# Side-chain substitutions in a helical minibinder against the toxin RelE

The starting design is an 84-residue minibinder that lays its second and third helices against RelE, a bacterial addiction module toxin. Binding verdicts here come from assessing predicted interfaces, so structures and outcomes alike are computed, not measured.

Target sequence: MKRLVWSEDAETDLDAITNYIARDDVIAAIGMRDEIEGQIERLREFPLSGREGRVEGTRELVVTHTPFIVVYIMGDAVQIVRVLHGAQQWPPRA

Starting design: MLEELKEKAEEVKSYYEEMKDNEKYRNAYLEAYTIIIELIEEIEKYLEEGADQFIIDTAYDSLIQELYLIEVIYEEFQEEKANQ

Modelled complex:
Amino acid sequence: MKRLVWSEDAETDLDAITNYIARDDVIAAIGMRDEIEGQIERLREFPLSGREGRVEGTRELVVTHTPFIVVYIMGDAVQIVRVLHGAQQWPPRA
Amino acid sequence: MLEELKEKAEEVKSYYEEMKDNEKYRNAYLEAYTIIIELIEEIEKYLEEGADQFIIDTAYDSLIQELYLIEVIYEEFQEEKANQ
């Protein structure tokens, strides 16, 4: 099993998602965070489960039953780079 | 294009018989296959109801990903077995 390493950007992304939902429903926010983290956990055993990412050298995991996508890098550890809404522009405009 | 993905889901059913006695690969397969069945049912409902296209596209992306994951699980099982 590989380690998971969360970047500061990915932690900030997940916190922003959680806080946005929590304005209306704290239980739903906790559930959404748990769902995203739970699906990311599968990458420790099966790091190839995401598709090749739009940014070279990255992969993207679609978080099933949510609008979110996880951008990650495979290496000695699985590095979680971003957690994005699927409608967000990625990569950012140059 | 749902019918092609349903045909793929039927094809990967046979992988279970090869993996069922290996707890790790059996459990990984069953988790992914359950999600596949749920997604197929959800997509059929969304298409019938005329759901928003973003919702439909996201469900298709998820279904394609889970079908790919089953193939990855099966390939890793075969590699582990070949190394015994």
């Amino acid at each position: 099993m590989k380690r998971l390493v969360w970047s500061e950007d990915a932690e900030t992304d997940l916190d922003a998602i959680t806080n946005y939902i929590a304005r209306d429903d704290v239980i739903a926010a906790i559930g959404m965070r748990d769902e995203i983290e739970g699906q990311i956990e599968r990458l420790r055993e099966f790091p190839l489960s995401g598709r090749e990412g739009r940014v070279e050298g990255t992969r993207e995991l679609v978080v099933t039953h949510t609008p979110f996508i996880v951008v990650y890098i495979m290496g000695d550890a699985v590095q979680i780079v971003r957690v994005l809404h699927g409608a967000q522009q990625w990569p950012p405009r140059a | 294009m749902l019918e092609e993905l349903k045909e793929k889901a039927e094809e990967v059913k046979s992988y279970y018989e090869e993996m069922k006695d290996n707890e790790k690969y059996r459990n990984a397969y069953l988790e992914a296959y359950t999600i596949i069945i749920e997604l197929i049912e959800e997509i059929e409902k969304y298409l019938e109801e005329g759901a928003d296209q973003f919702i439909i596209d996201t469900a298709y992306d998820s279904l394609i990903q889970e079908l790919y994951l089953i193939e990855v699980i099966y390939e890793e099982f075969q590699e582990e077995k070949a190394n015994q």

At one end of the interface, binder Ala28, Leu69, Ile73 and Glu76 gather around target Phe46, and binder Lys24 pairs with target Glu45. In the middle, binder Gln65 hydrogen bonds to the backbone of target Val62, while binder Asp61 and Glu66 form salt bridges with target Arg51 and Arg42, respectively. Farther along, binder Leu39, Glu42, Phe54 and Ser62 meet the target loop that includes Thr64, His65 and Pro67.

Each step is made on the best design so far, called the template, and compared with it.

## Step 1: F54Y

F54Y, in the binder's third helix, is predicted to weaken binding. Phe54 rests against target Pro67, His85, Gly86 and Ala87, whereas the tyrosine variant cannot be placed on the target with confidence. Tyrosine adds only a hydroxyl, so this patch may lack the room or the hydrogen-bond partner that it needs. The starting design remains the template.

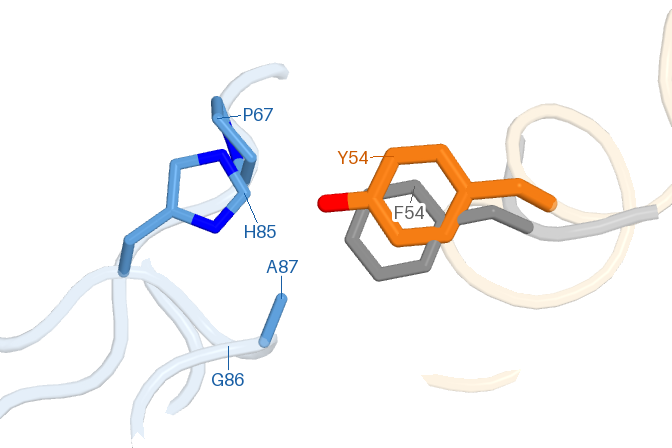
F54Y beside target Pro67, His85, Gly86 and Ala87, with the old side chain in gray, the new one in orange and target residues in blue. Dashes in these pictures mark polar contacts in a single prediction; the text goes by what most predictions agree on, which may be fewer bonds.

## Step 2: D61Y

Predicted binding weakens with D61Y, two turns along the same helix. Asp61 forms a salt bridge with target Arg51, and with tyrosine there, no reliable bound arrangement emerges. The substitution removes a negative charge and adds a large ring, and this step alone cannot tell those effects apart. Asp61 stays.

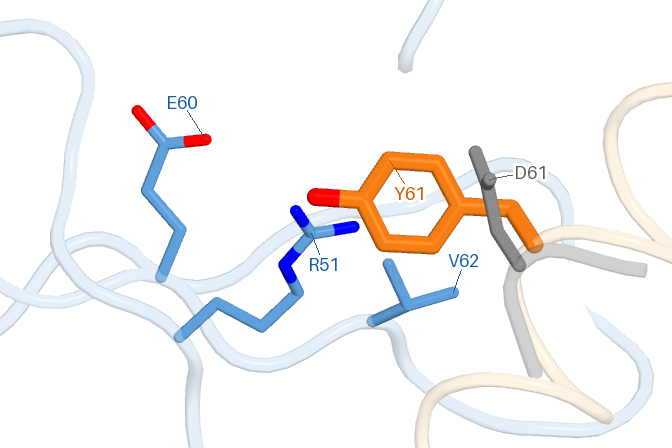
D61Y with target Arg51, Glu60 and Val62.

## Step 3: S62D

The third-helix substitution S62D is expected to weaken binding. The small Ser62 sits against target Thr64, and the aspartate variant has no dependable pose. A carboxylate is larger than a hydroxyl and costlier to strip of water, which may make it a poor fit so close to the target loop. The template keeps serine.

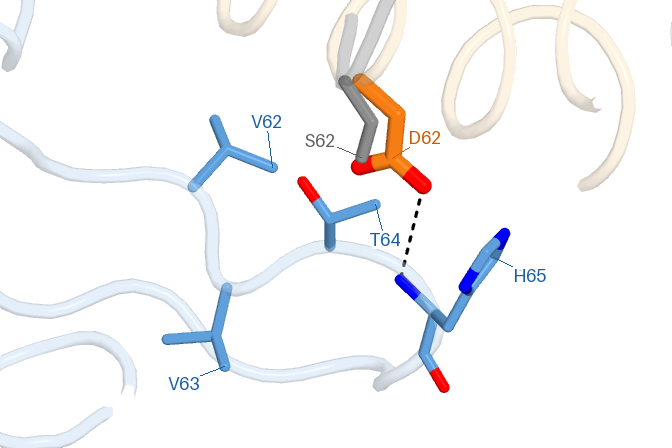
S62D next to target Val62, Val63, Thr64 and His65.

## Step 4: Q65F

With Q65F, in the middle of the third helix, predicted binding is far weaker. Gln65 lies against Leu61 and Val62 on a target strand and hydrogen bonds to the backbone of that valine. Phenylalanine offers a hydrophobic surface but cannot replace the amide's hydrogen bond. That loss, or the ring's bulk, probably explains why the variant's placement becomes uncertain. It is not carried forward.

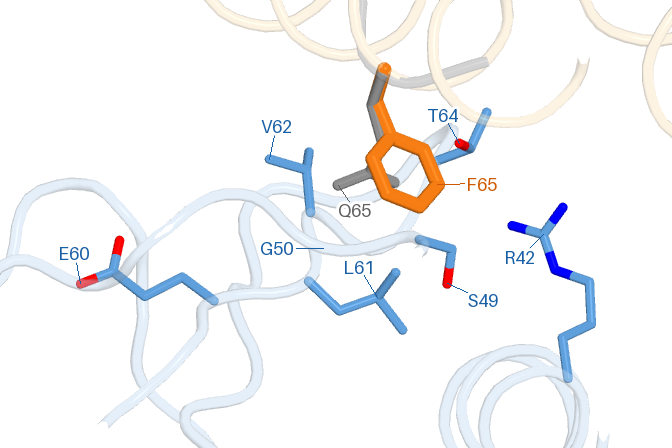
Q65F laid onto the template's pose, among target residues including Ser49, Leu61, Val62 and Thr64.

## Step 5: I35K

I35K, in the second helix, is predicted to strengthen binding greatly, and this variant becomes the template. Ile35 only grazes target Arg42 and Thr64, and Lys35 makes similarly faint contact with target Glu35, Gln39 and Thr64.

Other contacts shift too. Binder Tyr25 now meets target Phe46, binder Ser62 hydrogen bonds to the backbone of target His65, and binder Leu39 moves from target Thr64 to His65. Binder Phe54 loses touch with target Ala87, and the salt bridge from binder Asp61 to target Arg51 disappears.

The lysine's own contacts do not explain so large a gain. Perhaps removing a stiff, beta-branched side chain lets the helices settle better against the target.

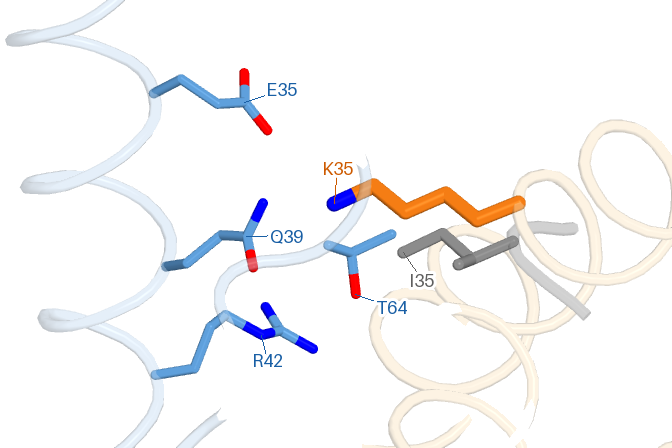
I35K with target Glu35, Gln39, Arg42 and Thr64.

## Step 6: K35N

K35N, at the same position, leaves predicted binding about where it was. Lysine's light contacts with target Glu35, Gln39 and Thor64 give way to equally light ones with target Arg42, Thr64 and His65. Since a short, neutral residue does about as well, the previous gain probably owes more to losing isoleucine than to adding a positive charge. Lys35 remains in the template.

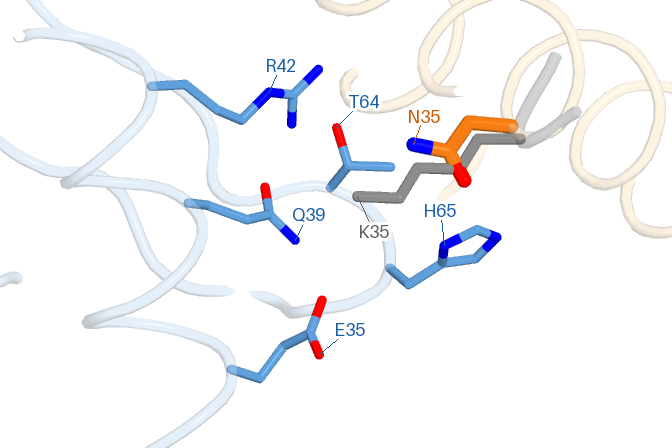
K35N near target Glu35, Gln39, Arg42, Thr64 and His65.

## Step 7: Q65G/L69K

Together, the third-helix substitutions Q65G/L69K are predicted to weaken binding sharply. In this template, Gln65 hydrogen bonds to the backbone of target Ser49 and Val62 and lies against target Leu61 and Val62, while Leu69 brushes target Phe46 and Ser49.

The variant finds no convincing pose and is set aside. Glycine removes the amide and tends to destabilize helices, and lysine brings a charge to a partly hydrophobic patch. Either substitution could be responsible.

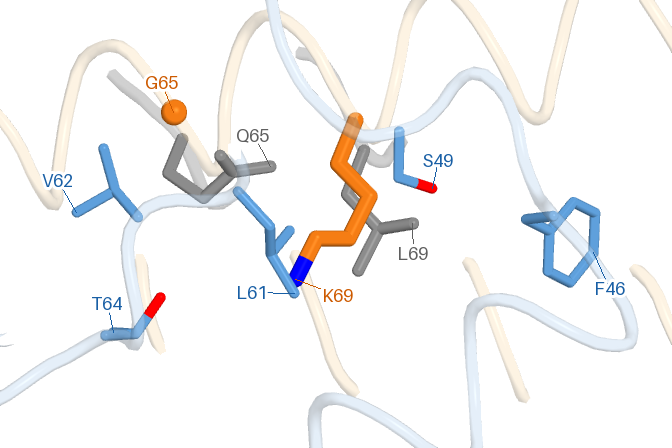
Q65G/L69K with target Phe46, Ser49, Leu61, Val62 and Thr64.

## Step 8: K35W/I73M

Modelled binding strengthens with K35W/I73M, which changes the second and third helices, and both substitutions enter the template. Where Lys35 hardly reaches the target, Trp35 rests on target Thr64 and His65. Met73 contacts target Phe46, as Ile73 does. Binder Lys24 and Leu69 also settle against that ring, with Leu69 pressing on target Ser49 as well. Meanwhile, binder Glu76 eases off target Phe46 and binder Leu39 leaves target His65.

The broad indole may cover the loop better, and flexible methionine may let its neighbors repack. Neither is tested alone, so the credit belongs to the pair.

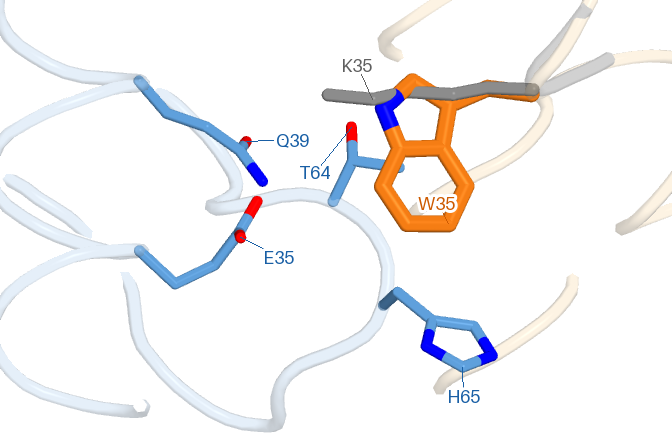
K35W beside target Glu35, Gln39, Thr64 and His65.

## Step 9: E42P/E66W

E42P/E66W is expected to weaken binding severely. Binder Glu42, in the second helix, lies against target His65 and hydrogen bonds to it. Binder Glu66, in the third, forms a salt bridge with target Arg42 and both touches and hydrogen bonds to target Thr64.

No trustworthy complex is obtained for the variant. Proline may disrupt its helix, and tryptophan cannot pair with arginine as a carboxylate does, but their shares of the loss are unknown. Both glutamates stay.

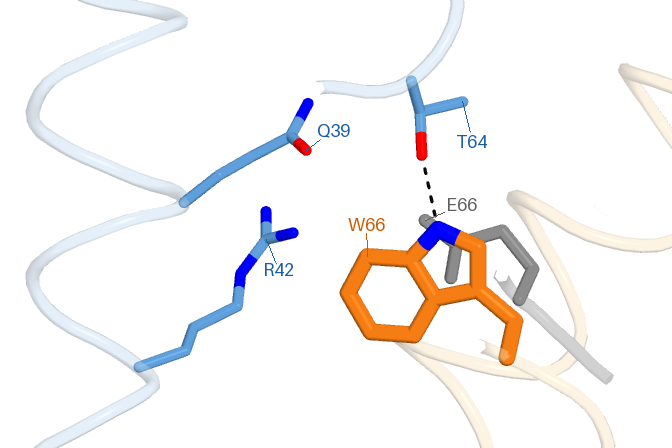
E66W with target Gln39, Arg42 and Thr64.

## Step 10: D61H

A large drop in predicted binding follows D61H in the third helix. In this template, Asp61 rests on target Val62 and no longer pairs with target Arg51, so a broken salt bridge cannot explain why the variant lacks a reliable pose. Histidine and tyrosine both fare poorly here, which suggests that a ring is hard to accommodate or that the negative charge helps at longer range. The template is unchanged.

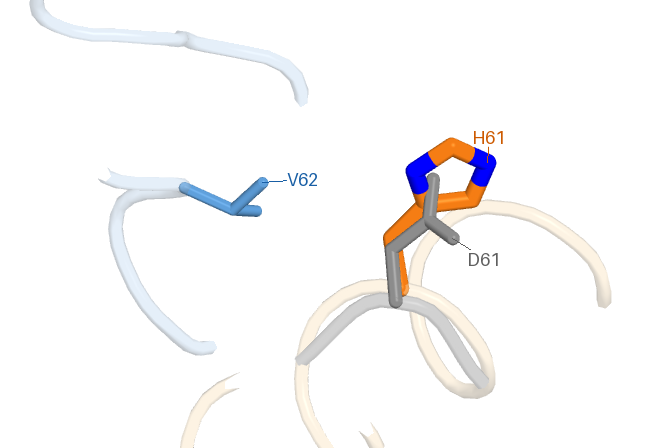
D61H next to target Val62.

## Step 11: E66D

E66D shortens a third-helix side chain by one methylene and is predicted to weaken binding greatly. Glu66 engages both target Arg42 and Thr64, whereas the aspartate variant cannot be positioned with confidence. The charge is the same, so reach is the likely issue, although aspartate is also less favorable in helices. Glu66 is retained.

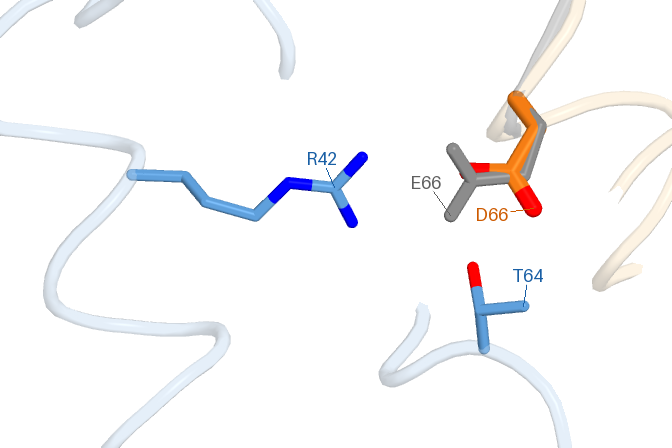
E66D laid onto the template's pose, with target Arg42 and Thr64.

## Step 12: E42S

Binding is predicted to weaken with E42S in the second helix. Binder Glu42 touches and hydrogen bonds to target His65, but Ser42 makes no consistent contact with the target. Serine can form hydrogen bonds, yet it appears too short to span this gap. The substitution is dropped.

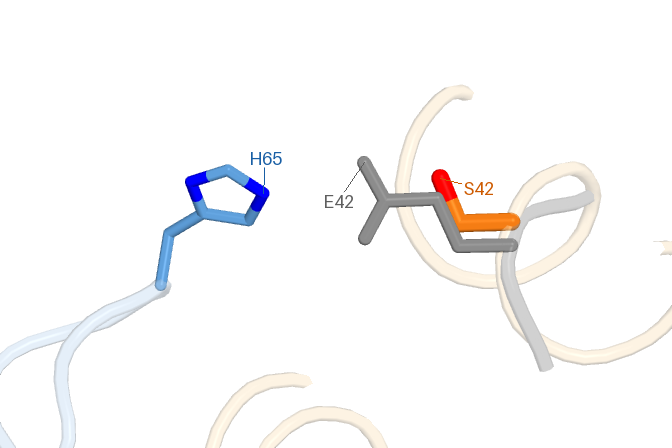
E42S with target His65.

## Step 13: S62Y

S62Y, in the third helix, makes computed binding much weaker. Ser62 is tucked against target Thr64 and hydrogen bonds to the backbone of target His65, while the tyrosine variant has no well-defined placement. Such a close approach probably leaves no space for a ring. Taken with S62D, this points to a site suited to a small, neutral side chain, and serine stays.

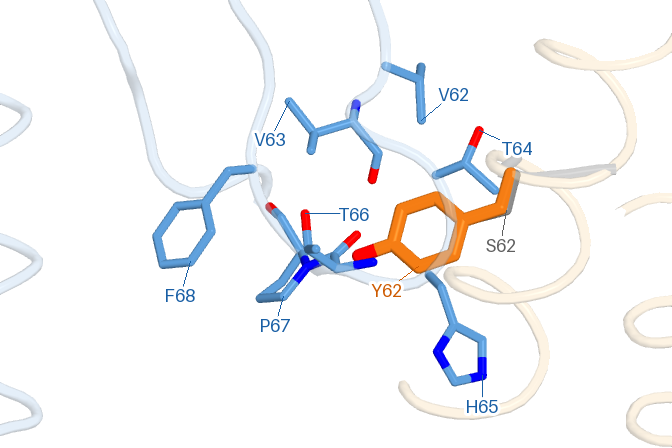
S62Y laid onto the template's pose, alongside target Val62 through Phe68.

## Step 14: K24R/A32L

The second-helix pair K24R/A32L is predicted to weaken binding by a wide margin. Lys24 lies across target Glu45 and Phe46, and Ala32 just reaches target Arg42. The variant yields no credible pose in which to inspect new contacts. Both replacements are bulkier, so crowding is plausible, but it cannot be assigned to either one. Neither is kept.

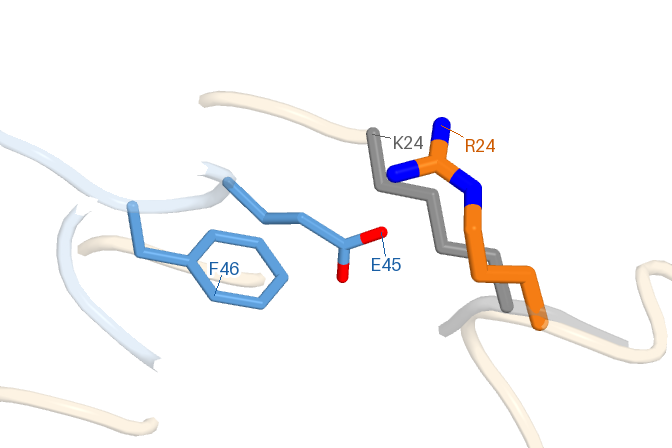
K24R laid onto the template's pose, near target Glu45 and Phe46.

## Step 15: E76Q

E76Q, late in the third helix, is predicted to strengthen binding and joins the template. Glu76 only skims target Glu45, Phe46 and Pro47. Gln76 hydrogen bonds to both the side chain and the backbone of target Glu45 and rests against target Phe46.

The likely reason is that the amide keeps glutamate's length while turning a repelling charge into a hydrogen-bond donor. The gain comes even though binder Lys24 loses its contact with target Phe46 and binder Glu80 now sits near the like-charged target Glu45.

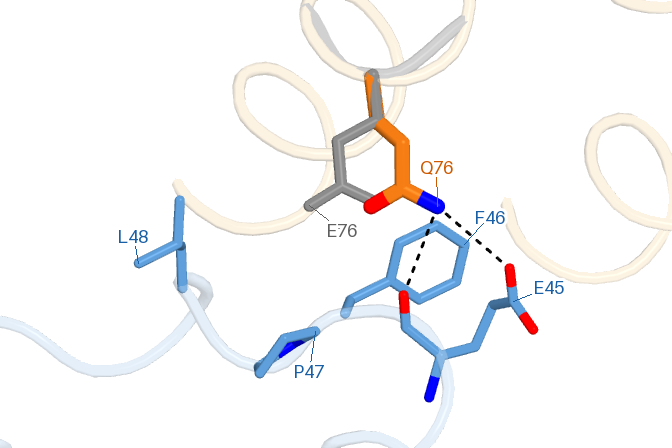
E76Q with target Glu45, Phe46, Pro47 and Leu48.

## Step 16: E42R

Reversing a second-helix charge with E42R weakens predicted binding. The binder's new arginine still touches and hydrogen bonds to target His65, just as the glutamate does, so the contacts do not account for the difference. Charge or the cost of ordering a longer side chain may contribute. The template keeps Glu42.

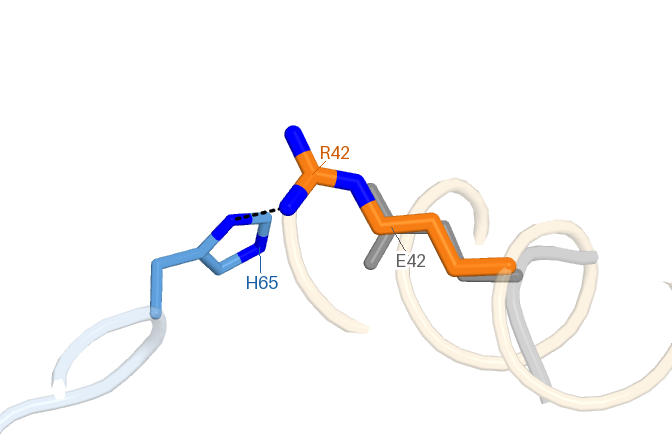
E42R beside target His65.

## The best design and what RelE wants from a binder

The best design is the one from step 15. It carries I35W/I73M/E76Q relative to the start, has a confidently modelled interface and is predicted to bind far more strongly than the starting design.

Final design: MLEELKEKAEEVKSYYEEMKDNEKYRNAYLEAYTWIIELIEEIEKYLEEGADQFIIDTAYDSLIQELYLIEVMYEQFQEEKANQ

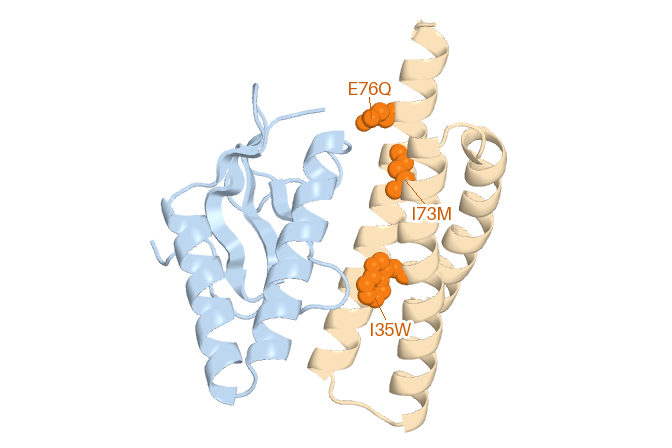
The whole final complex, with the target in pale blue, the binder in pale orange and the I35W/I73M/E76Q side chains as orange spheres.

At the center, the predictions favor closely fitted polar side chains. Binder Gln65 supplies an amide for the backbone of target Ser49 and Val62, binder Ser62 a small hydroxyl for the backbone of target His65, and binder Glu66 an acid long enough to reach target Arg42 and Thr64.

Around target Phe46, they favor a largely hydrophobic cradle of binder Tyr25, Ala28, Leu69 and Met73, with binder Tyr68 and Val72 covering nearby target Ser49. Target Glu45 is best met by a positive charge or a neutral donor, as binder Lys24 and Gln76 provide.

Along the target's Thr64 to Pro67 loop, the preferred binder residues are Phe54 and Glu42. At binder position 35, lysine and asparagine both appear preferable to isoleucine, and tryptophan, tested only alongside Met73, features in the best design.

The predictions argue against rings at binder positions 61, 62 and 65, an acid at 62 or 76, a shorter acid at 66, an added hydroxyl at 54, and serine or arginine at 42. Q65G/L69K, E42P/E66W and K24R/A32L are also strongly disfavored, though they can be judged only as pairs.